Client: This site mixes greasy leucines and aromatic rings with charged side chains of both signs. How does a binder cover the former without leaving the latter poorly partnered? My target is UPF0122 protein GX395_02525 from Bacillota, possibly just one domain of it.

Target sequence: MDDLARRALRYDFYGSLLTEKQRQYYDLYFQQDLSLGEISELQGISRTAVYDLLKRTDEALLQYEEKLGLVQKYLAGQAVFQELKQKLEALKEKTAVATGDHSGLNTEISDLWQQVGELLQKLEDSW

Starting 92-residue minibinder: GEERRRREAEALERAAAEFRRRFDELKAEYRALGEDDPDVQEEFERRALEAFPEGEFLDYARARGYLPGVDEDDPADRERFVRRLIKSEWMQ

Co-folded model of the target and the binder:
């Protein structure tokens, strides 16, 4: 998963460091799926100039990631978060089986698991 | 049940690896003609779409864990995703 998904993440993280022209061309080509010819017509420059600008823009995004590593950190954190989420869900199921019917305590445990689930969702949404 | 799902996952992974090898061979052929030439890039895209059924691209993406926000029930969305995948693979 190092081509399309990583390209999108690099643009998400570093696109604000590009010039407005670089962002415009990159969006047209990769997000809106215009051809080099269509972009050339829209912008009034040669197809070769469009292609060269896209290549240099992509290289700049790669250099930002090489120096800053934000995409790699995001992906590593997502993997750890998903593993944590799975283990907590498994623990929740095992706790529910083992707890028995203690109405007051079961209510507190259920509330705690609800709160844990909400916190995990908020953390996932912030990434 | 579980053994069947495991064998199916392994078969899907083998198919994805085979697709990757065949795709890379085609890509290498066209890059040798001129990787800085936009005409060569566009011909590669056309040939890739002809050489591989849409489903092979989608199966490959699925096997690699892509989460594309692709509406697989929408033919236009599938086609756009495939073209974006090919463009991304070429620009490497």
């Amino acid at each position: 998963m190092d081509d399309l998904a990583r390209r999108a993440l690099r643009y998400d993280f570093y696109g604000s460091l590009l010039t407005e022209k670089q962002r415009q061309y990159y969006d047209l080509y990769f997000q809106q799926d215009l051809s080099l010819g269509e972009i050339s017509e829209l912008q009034g420059i040669s197809r070769t100039a469009v292609y060269d600008l896209l290549k240099r823009t992509d290289e700049a995004l790669l250099q930002y990631e090489e120096k800053l590593g934000l995409v790699q950190k995001y992906l590593a954190g997502q993997a750890v978060f998903q593993e944590l989420k799975q283990k907590l869900e498994a623990l929740k199921e095992k706790t529910a089986v083992a707890t028995g019917d203690h109405s007051g305590l079961n209510t507190e445990i259920s509330d705690l698991w609800q709160q844990v689930g909400e916190l995990l969702q908020k953390l996932e949404d912030s990434w | 049940g579980e053994e069947r799902r495991r064998r199916e996952a392994e078969a899907l992974e083998r198919a994805a690896a085979e697709f990757r090898r065949r795709f890379d061979e085609l890509k290498a052929e066209y890059r040798a003609l001129g990787e800085d030439d936009p005409d060569v890039q566009e011909e590669f895209e056309r040939r890739a779409l002809e050489a591989f059924p849409e489903g092979e691209f989608l199966d490959y993406a699925r096997a690699r864990g892509y989460l594309p926000g692709v509406d697989e029930d929408d033919p236009a969305d599938r086609e756009r995703f495939v073209r974006r995948l090919i463009k991304s693979e070429w620009m490497q």

Consultant: The starting design presents mainly helix 2, helix 4 and nearby loops to that surface. Every structure and outcome here is a computed prediction about the interface, and none is measured.

Client: What does p.Gln41Val do in the binder's helix 2?

Consultant: It comes out ahead in the prediction and becomes the baseline. Glutamine hydrogen-bonds to target Tyr29 and lies against Tyr51. Valine gives up that bond but touches both Leu36 and Tyr51, suggesting that a compact nonpolar group suits this patch.

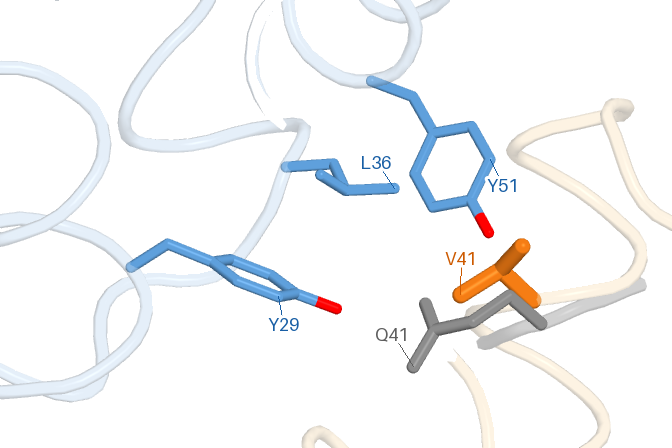
Binder p.Gln41Val beside target Tyr29, Leu36 and Tyr51, with the old side chain gray, the new one orange and target residues blue. In every panel, a dashed line is a polar contact in that particular model; only those that persist from model to model count as bonds in the text.

Client: What about p.Arg20Lys, p.Asp39Ile, p.Glu45Ala and p.Arg64Tyr, across helices 1 to 3?

Consultant: Computed binding drops steeply, and the binder cannot be placed reliably. Binder Asp39's salt bridge to target Arg47 and Glu45's hydrogen bond to target Tyr29 both need the polar groups removed here. The other positions have no lasting contacts. No single mutation can be blamed.

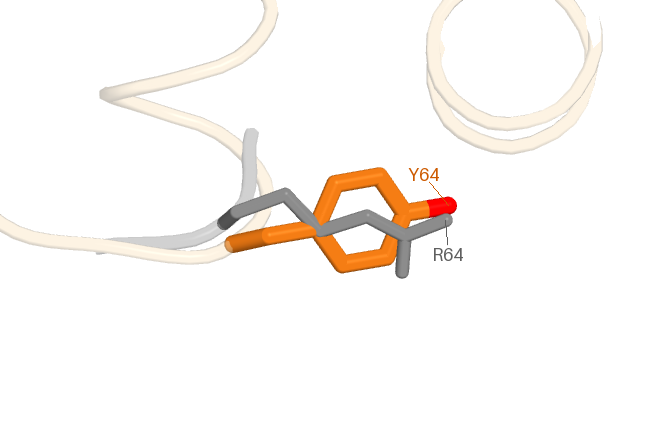
Binder p.Arg64Tyr overlaid on the earlier pose, with no target residue near enough to draw.

Client: And p.Glu89Pro in helix 4?

Consultant: It is predicted to be severely damaging. Neither residue holds the target, though binder Gln92 loses its hydrogen bond to the target's Asp2 backbone. Proline lacks an amide hydrogen and may distort the helix between the contacting Ser88, Trp90 and Met91.

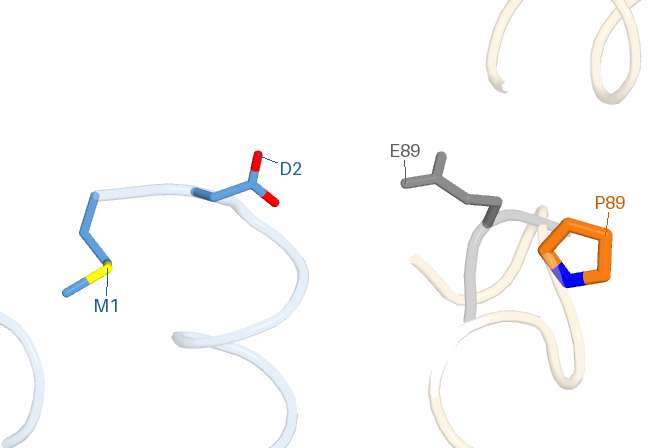
Binder p.Glu89Pro near target Met1 and Asp2.

Client: How does p.Arg83Phe fare in that helix?

Consultant: The modelled interaction gets weaker. Arginine forms a salt bridge with target Asp33, whereas phenylalanine makes no consistent contact. Binder Lys87 also loses its bridge to Asp33, although Arg84 gains one. This acidic spot probably prefers a cation.

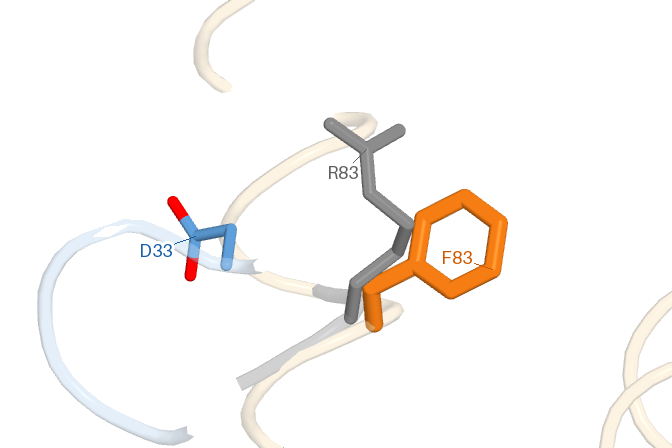
Binder p.Arg83Phe with target Asp33.

Client: Further along helix 4, what of p.Met91Lys?

Consultant: The modelled interface deteriorates sharply. Methionine nestles among target Phe30, Tyr51, Leu54, Lys55 and Asp58, while lysine only grazes Arg7, Tyr51, Lys55 and Asp58. A charged tip is probably too costly to bury in this largely nonpolar pocket.

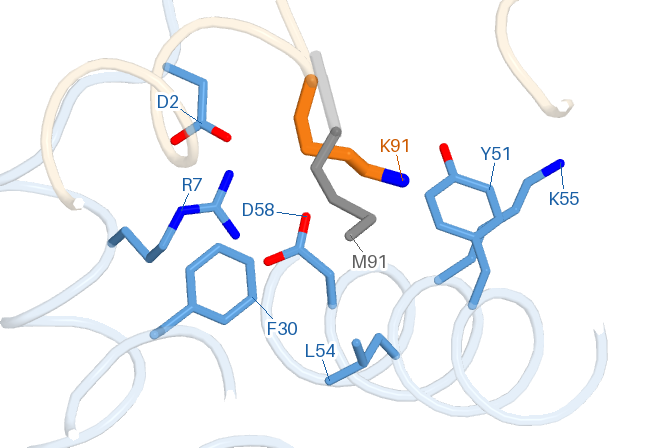
Binder p.Met91Lys among target Asp2, Arg7, Phe30, Tyr51, Leu54, Lys55 and Asp58.

Client: Suppose p.Glu42Arg, p.Gly65Ile, p.Glu89Phe and p.Gln92Glu come together?

Consultant: They come out far behind in the prediction. In helix 2, Arg42 puts a positive charge by target Arg47, replacing a salt bridge. At the binder's tail, Glu92 trades a hydrogen bond for an acid beside target Asp3. Loop residue Ile65 and helix residue Phe89 newly touch target Asp2 and Asp3, respectively. Repulsion plausibly outweighs those gains, but the effects are entangled.

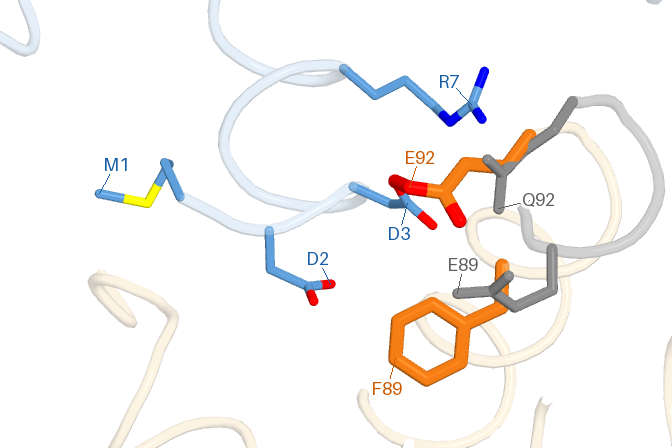
Binder p.Gln92Glu and p.Glu89Phe near target Met1, Asp2, Asp3 and Arg7.

Client: What happens with p.Lys87Arg in helix 4?

Consultant: It is predicted to be tolerated, without displacing the baseline. Arginine keeps the hydrogen bonds to the backbone of target Tyr29 and Leu34 but loses the Phe30 contact. Binder positions 83 and 87 lose their salt bridges to target Asp33, and Arg84 gains one. Preserving the backbone bonds may be what counts.

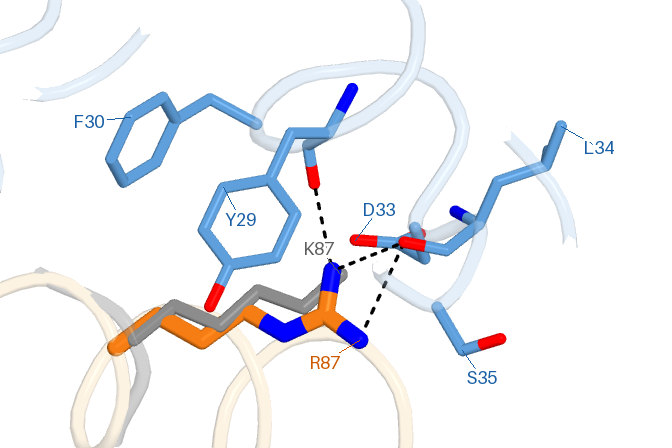
Binder p.Lys87Arg with target Tyr29, Phe30, Asp33, Leu34 and Ser35.

Client: And p.Arg64His in helix 3?

Consultant: Computed binding holds about level, so the baseline stays. Arginine has no persistent partner in this baseline, and histidine merely brushes target Met1, presumably too lightly to matter.

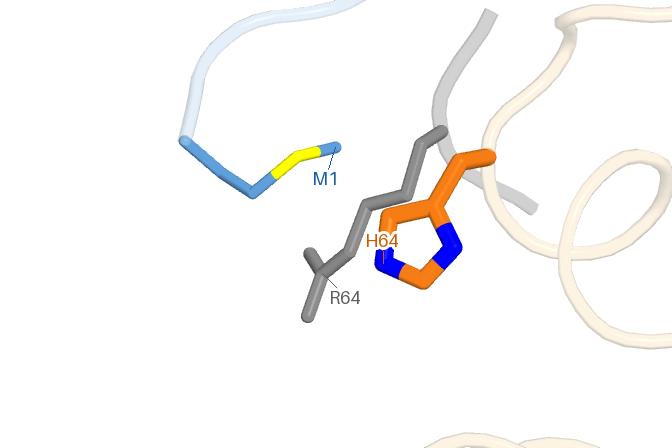
Binder p.Arg64His near target Met1.

Client: What about p.Leu67Met in the following loop?

Consultant: The modelled interface is essentially unchanged, and leucine stays. Neither nonpolar side chain engages the target. Binder Gln92's hydrogen bond disappears here too, so losing it seems unlikely to explain the proline result alone.

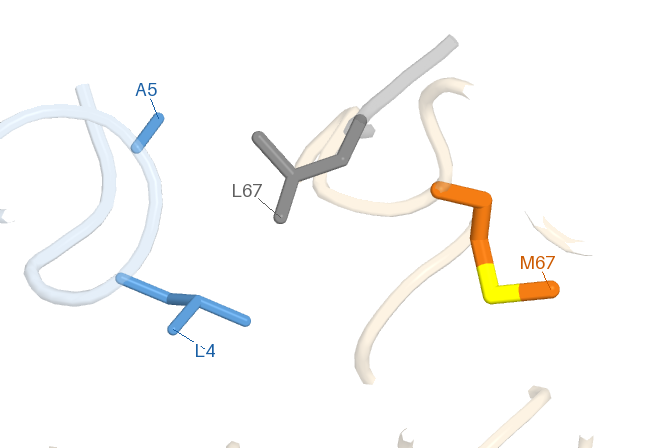
Binder p.Leu67Met near target Leu4 and Ala5.

Client: How about p.Glu35Trp, p.Pro38Glu, p.Val41Tyr and p.Met91Asp?

Consultant: Together they are predicted to be very damaging, leaving no dependable binding arrangement. In the baseline, loop residue Glu35 pairs with target Lys55, and Pro38 in helix 2 rests against target Arg47 and Thr48. Both are replaced, along with the nonpolar Val41 and Met91. An acid in methionine's pocket looks costly, but this step cannot isolate it.

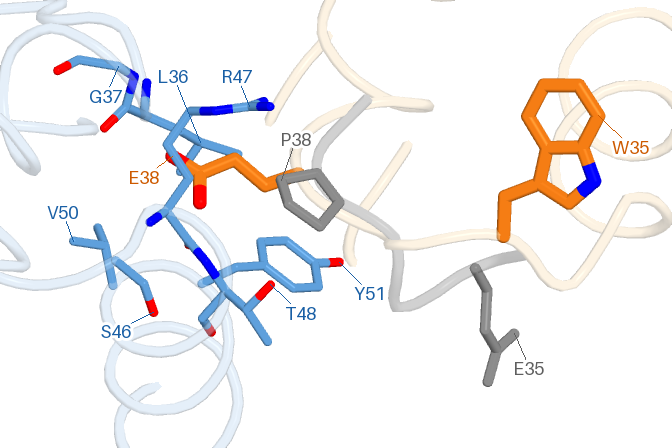
Binder p.Glu35Trp and p.Pro38Glu overlaid on the earlier pose, near target Leu36, Gly37, Arg47, Thr48 and Tyr51.

Client: What does p.Glu42Tyr do by itself?

Consultant: Computed binding goes down. From helix 2, glutamate hydrogen-bonds to the backbone of target Leu36 and Gly37 and pairs with Arg47. Tyrosine keeps none of this. As with arginine here, the likely problem is losing a carboxylate that satisfies both backbone and charge.

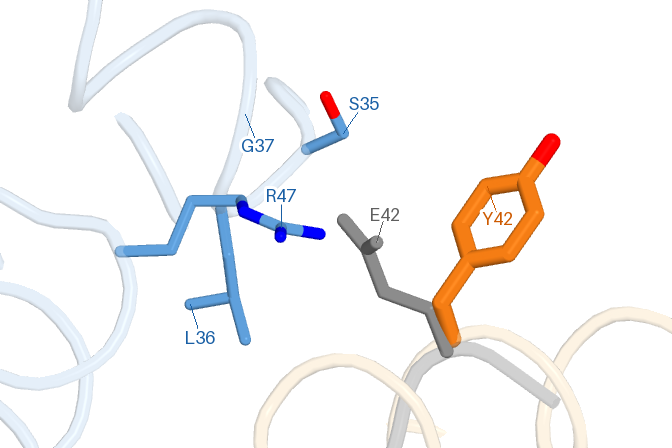
Binder p.Glu42Tyr with target Ser35, Leu36, Gly37 and Arg47.

Client: And p.Phe57His in helix 3?

Consultant: It comes out about even in the prediction and is not kept. Neither ring reaches the target, which may explain why the added polarity matters little.

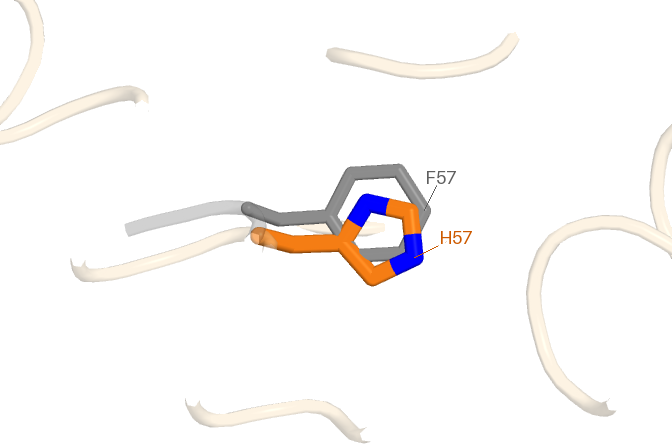
Binder p.Phe57His, with no target residue close enough to show.

Client: How does p.Arg83Tyr compare in helix 4?

Consultant: It falls behind the baseline in the prediction. Tyrosine touches target Asp33 but cannot form arginine's salt bridge. As with phenylalanine, binder Lys87 loses its bridge and its contact with target Phe30. Arg84 again pairs with Asp33, apparently without making up for this.

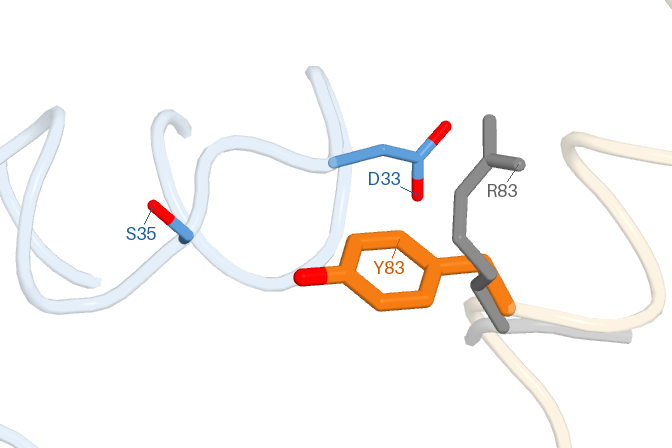
Binder p.Arg83Tyr beside target Asp33 and Ser35.

Client: What of p.Glu35Lys, p.Pro38Glu, p.Arg80Phe and p.Glu89Asp?

Consultant: The modelled interaction gets much weaker, with no trustworthy placement. Lys35 reverses the charge facing target Lys55, and Glu38 removes proline's compact ring. In helix 4, Arg80 only skims target Asp33 and Glu89 has no regular partner. The first two mutations are therefore the likelier culprits, though neither is isolated.

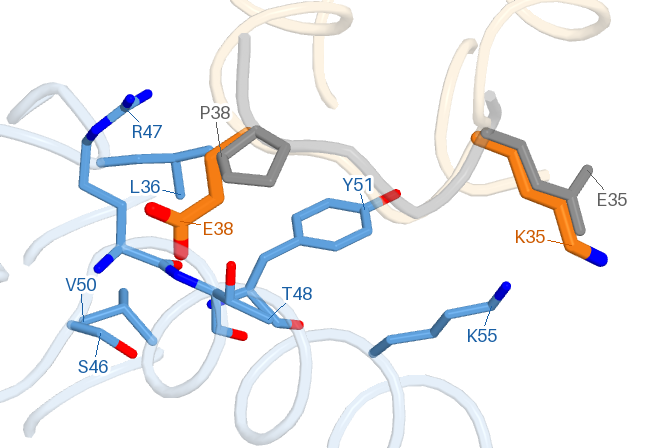
Binder p.Pro38Glu and p.Glu35Lys overlaid on the earlier pose, near target Leu36, Arg47, Thr48, Tyr51 and Lys55.

Client: And p.Val41Gln, p.Glu45Val, p.Pro53Ser and p.Phe81Leu?

Consultant: The modelled interface deteriorates. Gln41 regains its bond to target Tyr29 but abandons Leu36, while Val45 loses glutamate's bond to Tyr29. In helix 4, Leu81 meets target Leu4 only faintly, where phenylalanine sits against it. Loop position 53 stays uninvolved. Reduced nonpolar contact is a plausible cause, consistent with the first step.

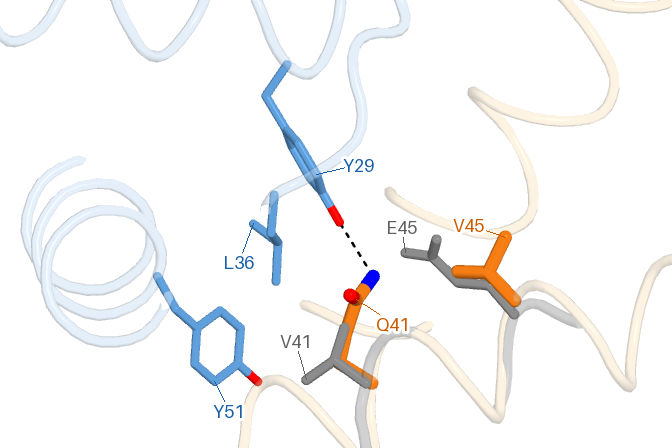
Binder p.Val41Gln and p.Glu45Val with target Tyr29, Leu36 and Tyr51.

Client: What about p.Leu33Arg, p.Glu45Ile, p.Tyr66Trp and p.Gln92Ser?

Consultant: The set is predicted to be advantageous and becomes the new baseline. Loop residue Trp66 lies against target Asp3 and Leu4, where tyrosine has no stable contact in the preceding baseline. Ser92 hydrogen-bonds to target Asp2 and Arg7, whereas glutamine reaches only the Asp2 backbone. Ile45 gives up the bond to target Tyr29, and Arg33 in helix 1 contacts nothing on the target. The larger ring and small hydroxyl plausibly help, but the credit belongs to the group.

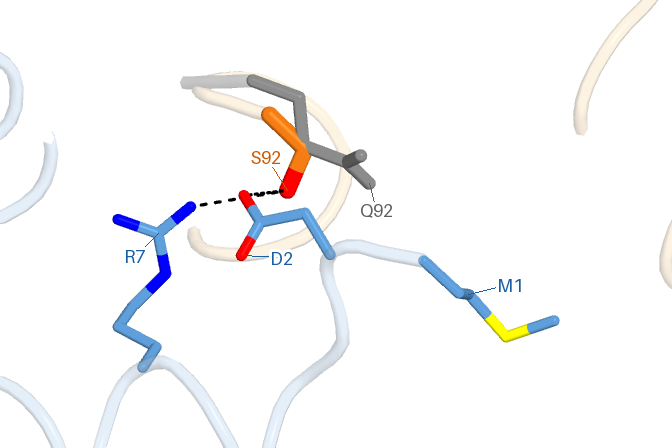
Binder p.Gln92Ser with target Met1, Asp2 and Arg7.

Client: From there, what does p.Gly55Gln do in helix 3?

Consultant: Computed binding hardly moves, and glycine stays. The position makes no target contact before or after, so the added side chain presumably has nothing to offer the interface.

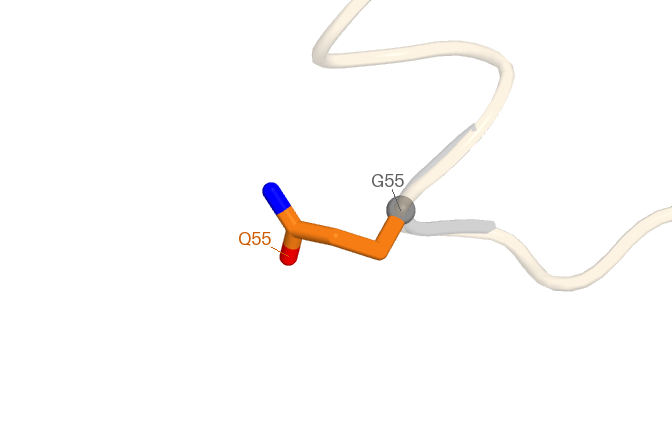
Binder p.Gly55Gln, with no target residue within drawing range.

Client: And p.Pro38Arg, p.Arg84Lys, p.Lys87Met and p.Met91Phe?

Consultant: Computed binding falls heavily, and no convincing complex emerges. Arg38 would bring positive charge toward target Arg47, and Lys84 replaces a residue touching target Leu4. Met87 cannot supply lysine's hydrogen bonds or salt bridge, and rigid Phe91 may fit methionine's pocket poorly. Any of these could contribute.

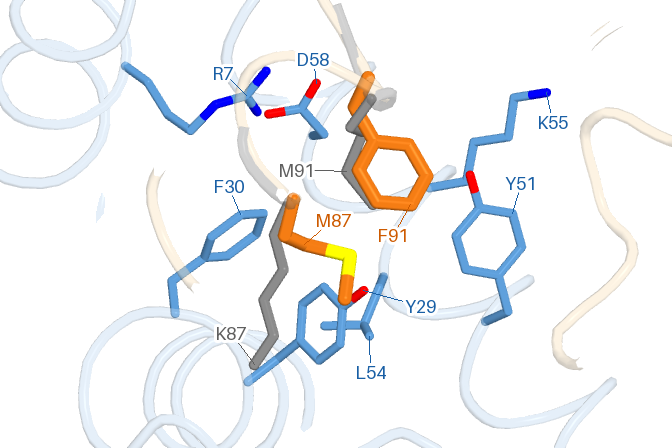
Binder p.Met91Phe and p.Lys87Met overlaid on the earlier pose, among target Arg7, Tyr29, Phe30, Tyr51, Leu54, Lys55 and Asp58.

Client: What about p.Pro38Leu alone, in helix 2?

Consultant: It comes out far behind in the prediction. Leucine keeps proline's contacts with target Arg47 and Thr48, adds Leu36 and Tyr51, and hydrogen-bonds to Arg47 through the backbone. However, binder Val41 loses both Leu36 and Tyr51, and Glu42 no longer rests against Leu36. The larger side chain probably displaces its neighbours. Glutamate and arginine here also appear only in variants with much weaker predicted binding.

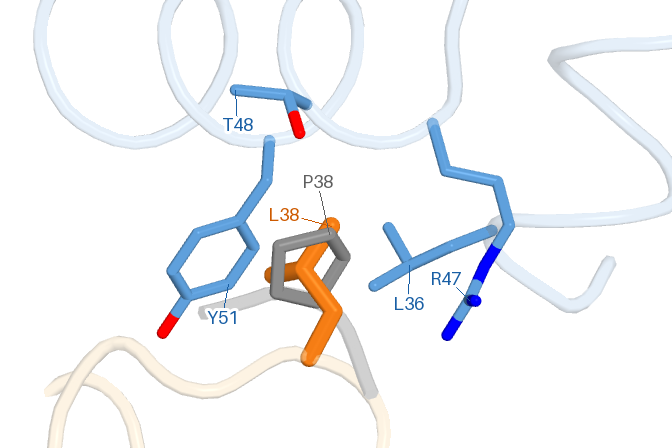
Binder p.Pro38Leu with target Leu36, Arg47, Thr48 and Tyr51.

Client: Which design is best overall?

Consultant: The one carrying p.Gln41Val, p.Leu33Arg, p.Glu45Ile, p.Tyr66Trp and p.Gln92Ser. It comes out far ahead of the start in the prediction, with a confidently modelled interface.

Final sequence: GEERRRREAEALERAAAEFRRRFDELKAEYRARGEDDPDVVEEFIRRALEAFPEGEFLDYARARGWLPGVDEDDPADRERFVRRLIKSEWMS

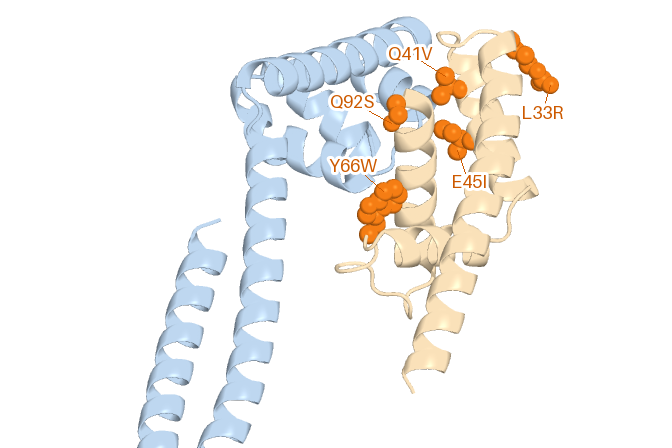
The whole final complex, with the target pale blue, the binder pale orange and side chains that differ from the start as orange spheres.

Client: So what does this target want from a binder?

Consultant: The predictions favor well-fitted nonpolar groups bordered by matched charges. On helix 2, that means compact Pro38 against target Arg47 and Thr48, Val41 against Leu36 and Tyr51, and acids at 39 and 42 facing Arg47. On helix 4, they favor flexible, uncharged Met91 in the pocket by target Phe30, a cation at 83 for Asp33, and lysine or arginine at 87 for the Tyr29 and Leu34 backbone.

Binder Trp66 and Phe81 cover target Leu4, and Ser92 bonds to Asp2 and Arg7, though these, like Asp39, are never changed alone. Binder Ser88 and Trp90, never varied, hydrogen-bond to target Arg7 and Tyr51, respectively.

The predictions argue against charge at 91, proline at 89, aromatic rings at 42 or 83, like charges facing each other, and extra bulk at 38 that gains contacts at its neighbours' expense.